# A nanobody against a fungal cupin: the surface around a loop phenylalanine

A phenylalanine in a loop marks this site on a cupin type-2 domain-containing protein from Dikarya. In the starting model, a nanobody gathers framework and CDR3 side chains around its ring, with charged target residues nearby.

Target sequence: MPATSIPSILQSFTTLWSPRLVATVNDTDIKVAKLDGPFIFHAHPDSDELFYVLSGELTLEIEGADSVEMTAGDVYVVKRGVSHRPVARRAEVLMVERIGTVNTGDQPVSERTRVPEDVRGADT

Starting nanobody: EVQLVESGGGLVQAGGSLRLSCAASGSGFSVLQMGWYRQAPGKQRVVVASILDSGSTHYSNSVKGRFTISRDNAKNTVYLQMNSLKPEDTAVYYCWLLTTEFREYWGQGTQVTVSS

Structure prediction before any mutation:
């Protein structure tokens, strides 16, 4: 089976804040997304969330802590229950989070809530 | 466009209280989230409290139990009731608003000074 090309997946869409599910390992999803501008404060009460910056710039505003500034190659884990707000400057990110996690977390479902589009095996 | 106007800052002795207000004016916007940030001299601006249009609230650990955020949706106004103030609460407090189109707006800031 061929490897999944994350660069190819990222080139296949332009929608912001709309994660693509690229792999699942055990009970954990690997997702990629294009981010630009500010997002909502939200938390994932039952799961940690990893951000890995592939390109661009990402600031994570963290409740109760200093903001985390990230550029390409940086990784940061937001622990479960911690409210955070991503603010991006043309960022492409890889995210690792528990199966079933949605981008707005503990906030009410809104027009910005996204179930990740499953693109496993579609990048060829 | 949206304009945010803060009021209610000032000088207060430790143990005292202040209530900040921030009124959003303008047309053609819907509020998703509002909040208060503060910036002490030489520090990063950090979130103190936030409130969704649903009324759901979040607080930084340093203010939990002392500060209460609330909003009046009819007036597009957010409030911060600050009780049991400490010198460490001295900062410029900024109103913040995020629209449903994910556009953010900031107030000019209001100074809060807590003397010992």
């Amino acid at each position: 089976m061929p490897a999944t090309s994350i660069p190819s997946i990222l080139q296949s869409f332009t929608t912001l804040w709309s994660p693509r599910l690229v792999a699942t390992v055990n009970d954990t999803d690997i997702k990629v997304a294009k981010l630009d501008g500010p997002f909502i404060f939200h938390a994932h009460p039952d799961s940690d969330e990893l951000f890995y910056v592939l390109s661009g710039e990402l600031t994570l505003e963290i409740e109760g802590a200093d903001s985390v500034e990230m550029t390409a190659g940086d990784v940061y884990v937001v622990k479960r229950g911690v409210s955070h707000r991503p603010v991006a400057r043309r960022a492409e990110v890889l995210m690792v989070e528990r199966i079933g996690t949605v981008n707005t977390g503990d906030q009410p479902v809104s027009e910005r809530t996204r179930v990740p589009e499953d693109v496993r095996g579609a990048d060829t | 466009e949206v304009q945010l106007v803060e009021s209610g800052g000032g000088l207060v002795q430790a143990g005292g209280s202040l209530r900040l207000s921030c009124a959003a004016s303008g047309s053609g916007f819907s509020v998703l989230q509002m909040g208060w940030y503060r910036q002490a001299p030489g520090k990063q601006r950090v979130v103190v409290a936030s409130i969704l249009d649903s009324g759901s609230t979040h607080y930084s650990n340093s203010v939990k139990g002392r500060f209460t955020i609330s909003r009046d949706n009819a007036k597009n106004t957010v409030y911060l009731q600050m009780n049991s103030l400490k010198p460490e609460d001295t900062a410029v407090y900024y109103c913040w608003l995020l629209t449903t189109e994910f556009r953010e707006y900031w107030g000019q800031g209001t100074q809060v000074t807590v003397s010992s």

All structures and binding outcomes here come from computation, and none has been measured. Numbering is sequential along each chain rather than by an antibody scheme. Every edit is to the nanobody, and each step is compared with the baseline, the best design up to that point.

## CDR1 and CDR2 beside the phenylalanine loop

What does Q33E+L52F do to the starting design?

The modelled interface deteriorates sharply, and the pair is dropped. In the baseline, Q33 in CDR1 hydrogen-bonds to the backbone of target F41, while L52 in CDR2 rests against target I40 and Q107. The variant has no reliable placement. Glutamate cannot donate a hydrogen bond as glutamine can, and phenylalanine may be too bulky, but their effects cannot be separated.

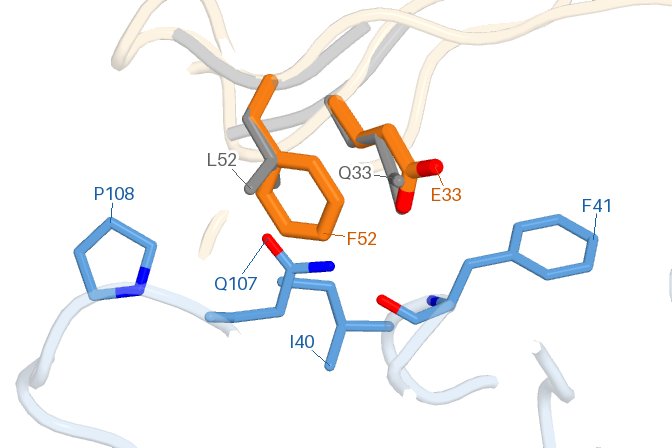
Q33E+L52F laid onto the earlier pose near target I40, F41, Q107 and P108, with old side chains gray, new ones orange and target residues blue. Dashes in these pictures mark polar contacts in a single prediction; the text goes by what most predictions agree on, which may be fewer bonds.

How does L32S in CDR1 fare?

It is expected to reduce affinity and is not kept. L32 lies against target I40, whereas the serine variant cannot be positioned with confidence. A small polar side chain probably covers the isoleucine less well.

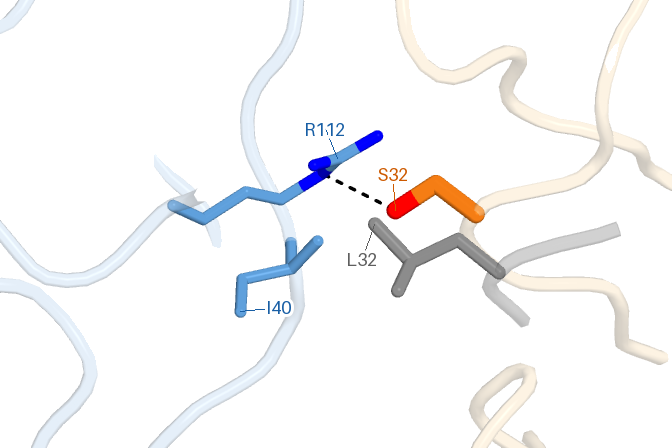
L32S with target I40 and R112.

## CDR3 and its supporting loops

What follows from E104D in CDR3?

The design is predicted to bind much more tightly and becomes the baseline. Both acids touch target P38 and form a salt bridge with target R85. Elsewhere, nanobody V46 and S60 come to rest on target A65 and E63. The shorter side chain may let the nanobody settle differently, though its own contacts do not explain the gain.

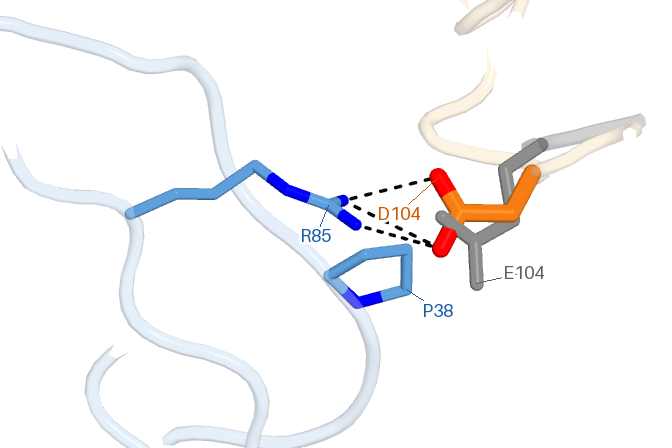
E104D with target P38 and R85.

What is the effect of L98Y, also in CDR3?

The edit is computed to be strongly unfavorable, so leucine stays. L98 contacts target P38 and I40. Tyrosine keeps these, reaches target F39 and R112, and hydrogen-bonds to the P38 backbone. However, nanobody V46 leaves target G64 and A65, and nanobody F102 leaves F39. The larger ring may disturb the wider fit in this setting.

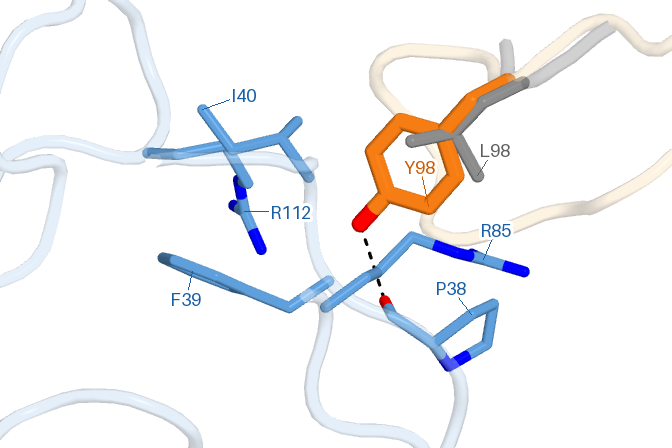
L98Y among target P38, F39, I40, R85 and R112.

How does the design respond to H58D+R103D?

It is predicted to bind far more weakly, and neither edit is kept. In this baseline, H58 in CDR2 hydrogen-bonds to target D106, while R103 in CDR3 has no consistent partner. No dependable pose emerges for the variant. An aspartate facing D106 could be repelled, although the charge reversal at 103 may also matter.

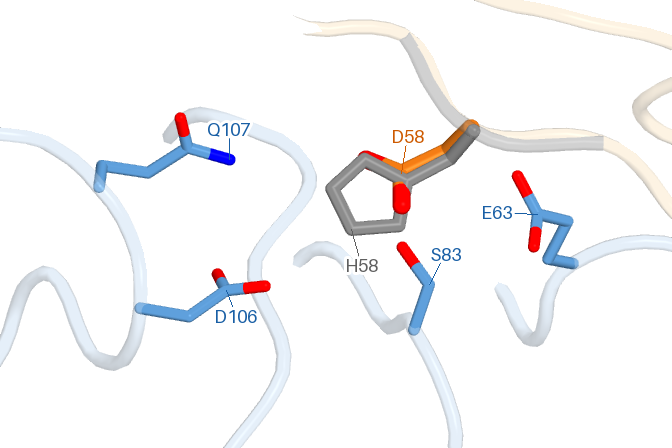
H58D laid onto the earlier pose near target E63, S83, D106 and Q107.

What happens with L52P+L98Y?

The modelled interface improves, and both edits enter the baseline. Proline keeps the leucine's contact with target Q107 and adds P108. Y98 again spreads over target P38, F39, I40 and R112 and bonds to the P38 backbone, but now hydrogen-bonds to R112 too. Nanobody Q33 gains contacts with target I40 and Q107, while L32 leaves I40.

Since L98Y alone was unfavorable on the same baseline, proline makes the difference in the presence of tyrosine. Its compact ring may let the loops settle together, but its value without tyrosine is untested.

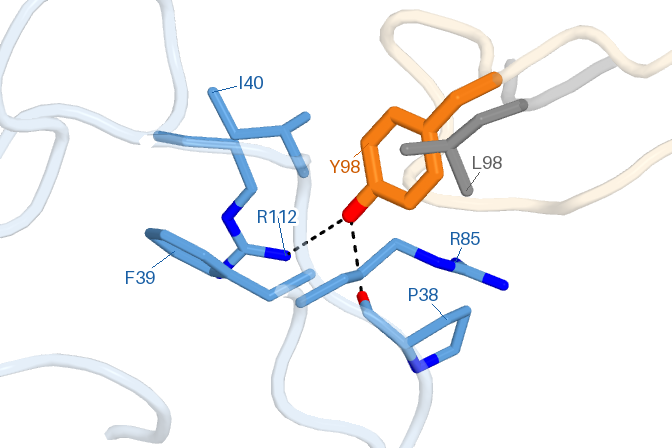
L98Y with target P38, F39, I40, R85 and R112.

What comes of S30R+Y59R?

The pair is expected to enhance affinity and is carried forward. S30 in CDR1 has no regular partner, whereas arginine forms a salt bridge with target E111. In CDR2, the backbone hydrogen bond from Y59 to target E63 gives way to a glancing contact. Nanobody S50 gains a backbone bond to E63, and H58 loses its bond to target D106. Positive charge plausibly suits these acidic patches, but neither arginine can be credited alone.

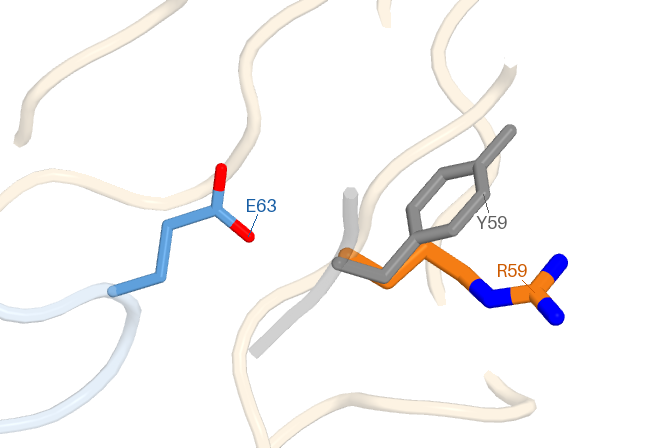
Y59R beside target E63.

And Y98R+F102R, both in CDR3?

The modelled interface deteriorates severely, and the baseline stands. Y98 covers target P38 to I40 and bonds to R112, while F102 lies against target E111 and R112. The variant's binding position is uncertain. Replacing both rings with positive charges beside a target arginine probably costs packing and adds repulsion.

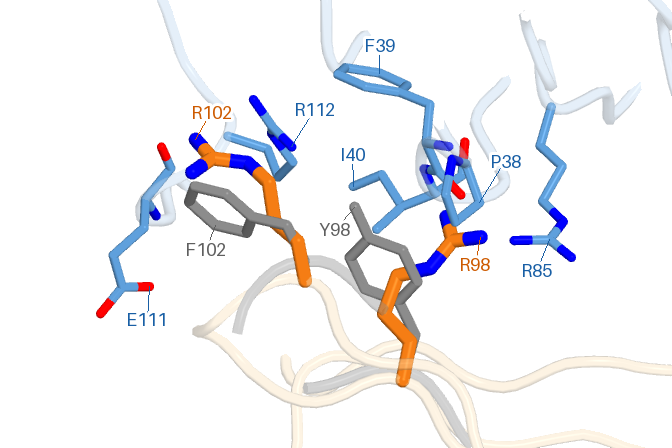
Y98R+F102R laid onto the earlier pose near target P38, F39, I40, R85, E111 and R112.

## The contacts around target R85 and R112

What does D104T do?

It is expected to reduce affinity greatly and is discarded. D104 touches target P38 and pairs with R85, while the threonine variant yields no trustworthy pose. Threonine is similar in size but neutral, which points to the salt bridge as the important feature.

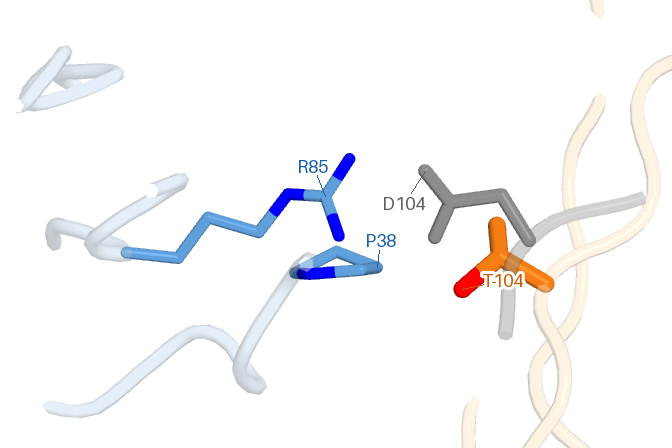
D104T laid onto the earlier pose near target P38 and R85.

How does S54I+W96F compare with the baseline?

It is predicted to bind more weakly and is set aside. In CDR2, isoleucine turns a slight touch on target P108 into packing. In CDR3, W96 contacts target F41 and R85, but phenylalanine reaches only F41. Nanobody L32, T99 and T100 gain contacts with target R112, while F102 loses E111. The broad tryptophan ring may be needed against R85, though neither edit is tested alone.

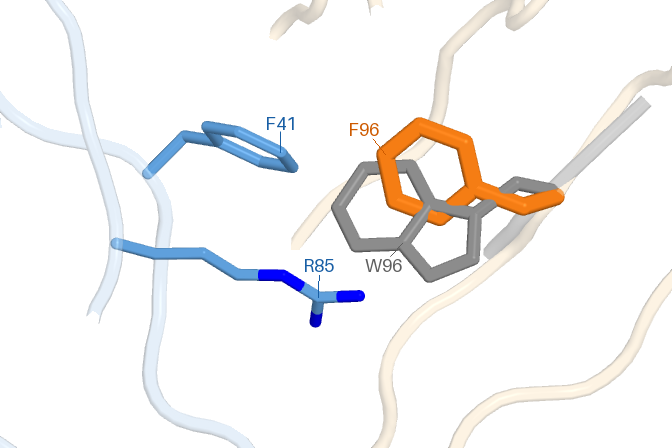
W96F with target F41 and R85.

What is the result of P52L+Y98E?

The pair is computed to be highly unfavorable and is dropped. The baseline has P52 on target P108 and Y98 across target P38 to I40 and R112, but the variant cannot be placed reliably. Glutamate might pair with R112, yet probably suits the nonpolar stretch poorly. Losing the proline may contribute as well.

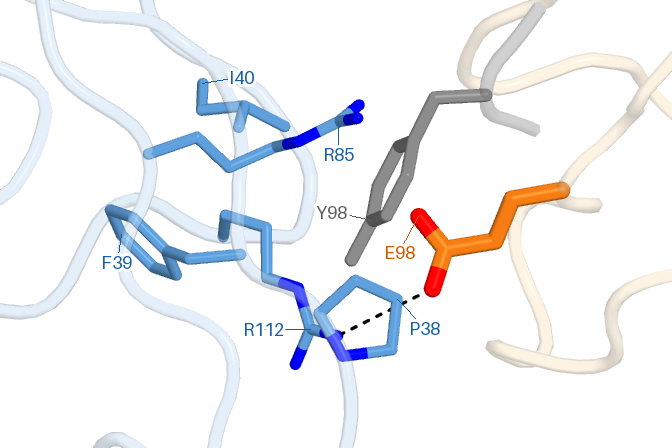
Y98E with target P38, F39, I40, R85 and R112.

What happens when D104E restores the starting residue?

Predicted affinity is essentially unchanged, and aspartate stays. Either acid touches target P38 and bridges to R85, and nanobody T100 now also packs against target E111. Aspartate's earlier advantage therefore seems to depend on the surrounding design. In this baseline, charge appears to matter more than length.

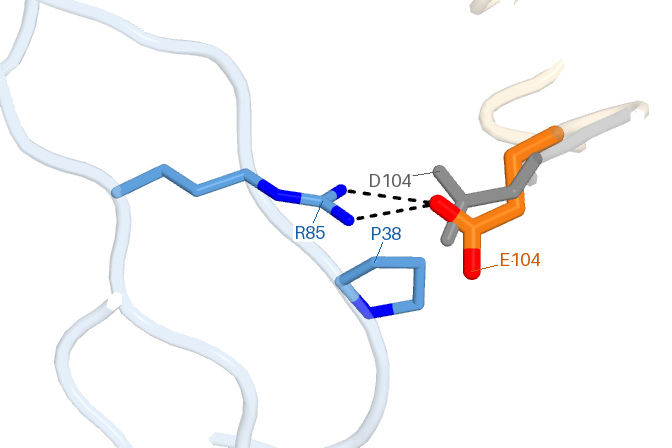
D104E with target P38 and R85.

## Around target E63 and the E111 loop

How does S50R+Y98F turn out?

The modelled interface deteriorates, so neither edit is retained. S50 in CDR2 touches target F41 and hydrogen-bonds to E63 through backbone and side chain. Arginine instead forms a salt bridge with E63 and bonds to target S83. F98 still covers target P38 to I40 but loses R112 and both of tyrosine's hydrogen bonds.

The nanobody also loses its R30 bridge to target E111 and its V47 backbone bond to target G64, and its D53 approaches the like-charged target D106. The missing hydroxyl, the bulky arginine or both could be responsible.

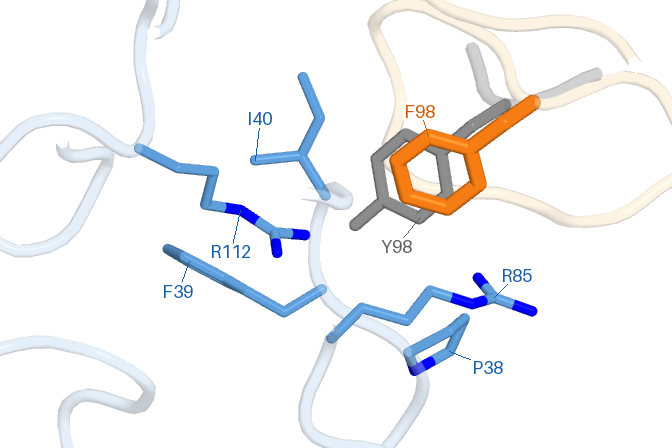
Y98F with target P38, F39, I40, R85 and R112.

What about H58N+T100D?

The pair is computed to be roughly neutral and is not adopted. H58 only grazes target E63, and asparagine has no lasting contact. T100 in CDR3 brushes target E111, and aspartate puts a like charge near it. Both positions seem peripheral here, perhaps exposed enough for water to soften the repulsion.

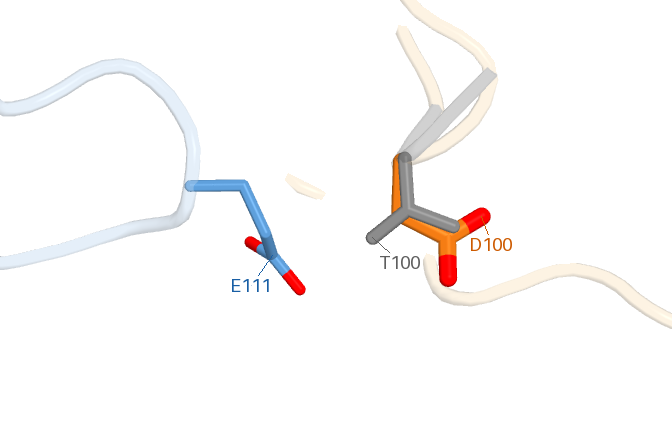
T100D beside target E111.

What does S50F+F102E bring?

The variant is predicted to bind much more weakly, leaving the baseline in place. F50 packs against target F41 and S83 but gives up serine's hydrogen bonds to E63. E102 gains a salt bridge with target R112 but loses contact with E111. The bridge evidently fails to offset the rest, which may include both lost bonds at 50 and lost aromatic packing at 102.

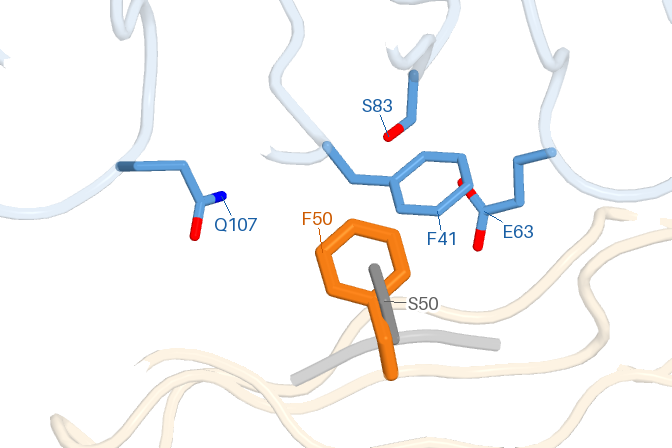
S50F with target F41, E63, S83 and Q107.

What is the effect of T100Y+F102W?

The modelled interface holds about level, and the baseline is retained. Y100 packs against target E111 and makes a backbone hydrogen bond to R112. W102 keeps target R112 and exchanges E111 for W17 and F39. Nanobody L32 and T99 gain contacts too, while S50 loses its backbone bond to target E63. Larger rings seem to fit here, but extra contact brings no predicted benefit.

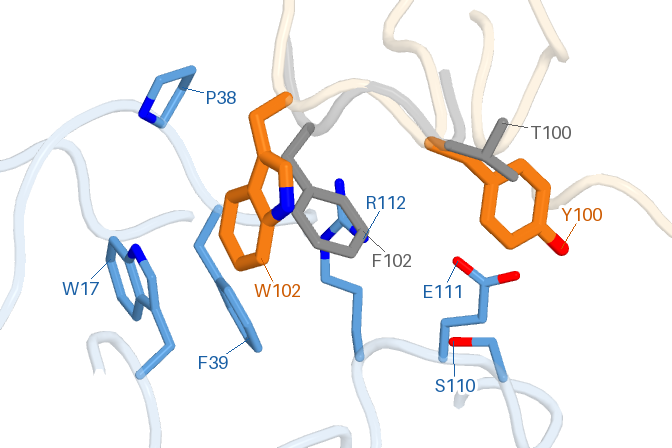
T100Y+F102W with target W17, P38, F39, S110, E111 and R112.

## CDR1 between the target's loops

How does R30N+L32Y fare?

It is expected to reduce affinity substantially and is not kept. Asparagine loses the salt bridge from R30 to target E111. L32 only skims target S110 to R112, whereas tyrosine packs against I40, S110 and R112 and hydrogen-bonds to S110. Nanobody P52 also leaves target P108. The lost charge pair is a plausible cause, but the tyrosine may be shifting the loops as well.

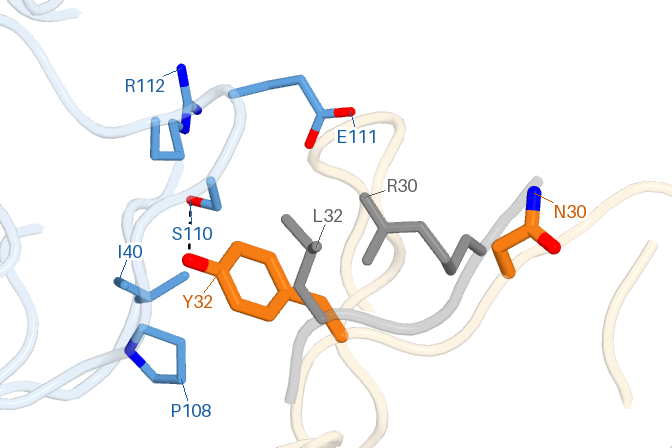
R30N+L32Y with target I40, P108, S110, E111 and R112.

What follows from Q33N?

The edit is computed to be unfavorable, and glutamine stays. Q33 packs against target I40 and F41 and hydrogen-bonds to both the F41 backbone and Q107. Asparagine keeps I40 and the backbone bond but loses the others, and nanobody Y98 loses its bond to target R112. The shorter amide probably cannot span the two target loops.

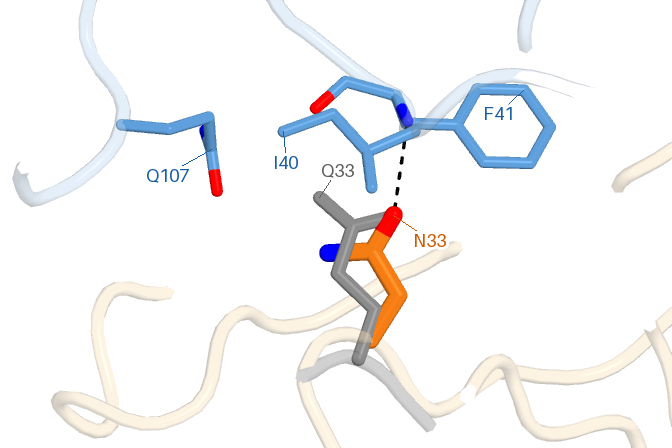
Q33N with target I40, F41 and Q107.

## What this target wants from a binder

The best design comes from the S30R+Y59R step and also carries E104D, L52P and L98Y. It is predicted to bind much more tightly than the start, with a confidently modelled interface.

Final nanobody: EVQLVESGGGLVQAGGSLRLSCAASGSGFRVLQMGWYRQAPGKQRVVVASIPDSGSTHRSNSVKGRFTISRDNAKNTVYLQMNSLKPEDTAVYYCWLYTTEFRDYWGQGTQVTVSS

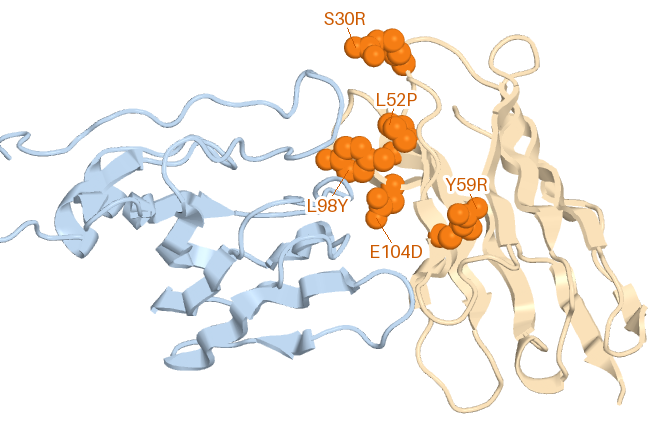
The final complex, with the target pale blue, the nanobody pale orange and side chains that differ from the start as orange spheres.

The predictions favor surrounding target F41 with nanobody Q33, Y37, V47, S50 and W96. Position 33 suits a long neutral amide, 50 a small hydrogen-bonding residue, and 96 a broad ring that also meets target R85. Framework Y37, V47 and Q44, never edited, supply hydrogen bonds to target E61 and R85, G64, and S67 respectively.

They also favor an acid at 104 facing target R85, and tyrosine at 98 over target P38 to I40, provided proline accompanies it at 52. An aromatic at 102 beside target R112 and an arginine at 30 facing target E111 complete the pattern, though evidence for these, as for 50 and 96, comes from paired edits.

The models argue against removing the charge at 104 or shortening Q33, and against serine at 32 in the starting design. With less certainty, they disfavor bulk at 50 and charged replacements for the rings at 98 and 102. An added contact or salt bridge is no guarantee of predicted gain when the existing network is disturbed.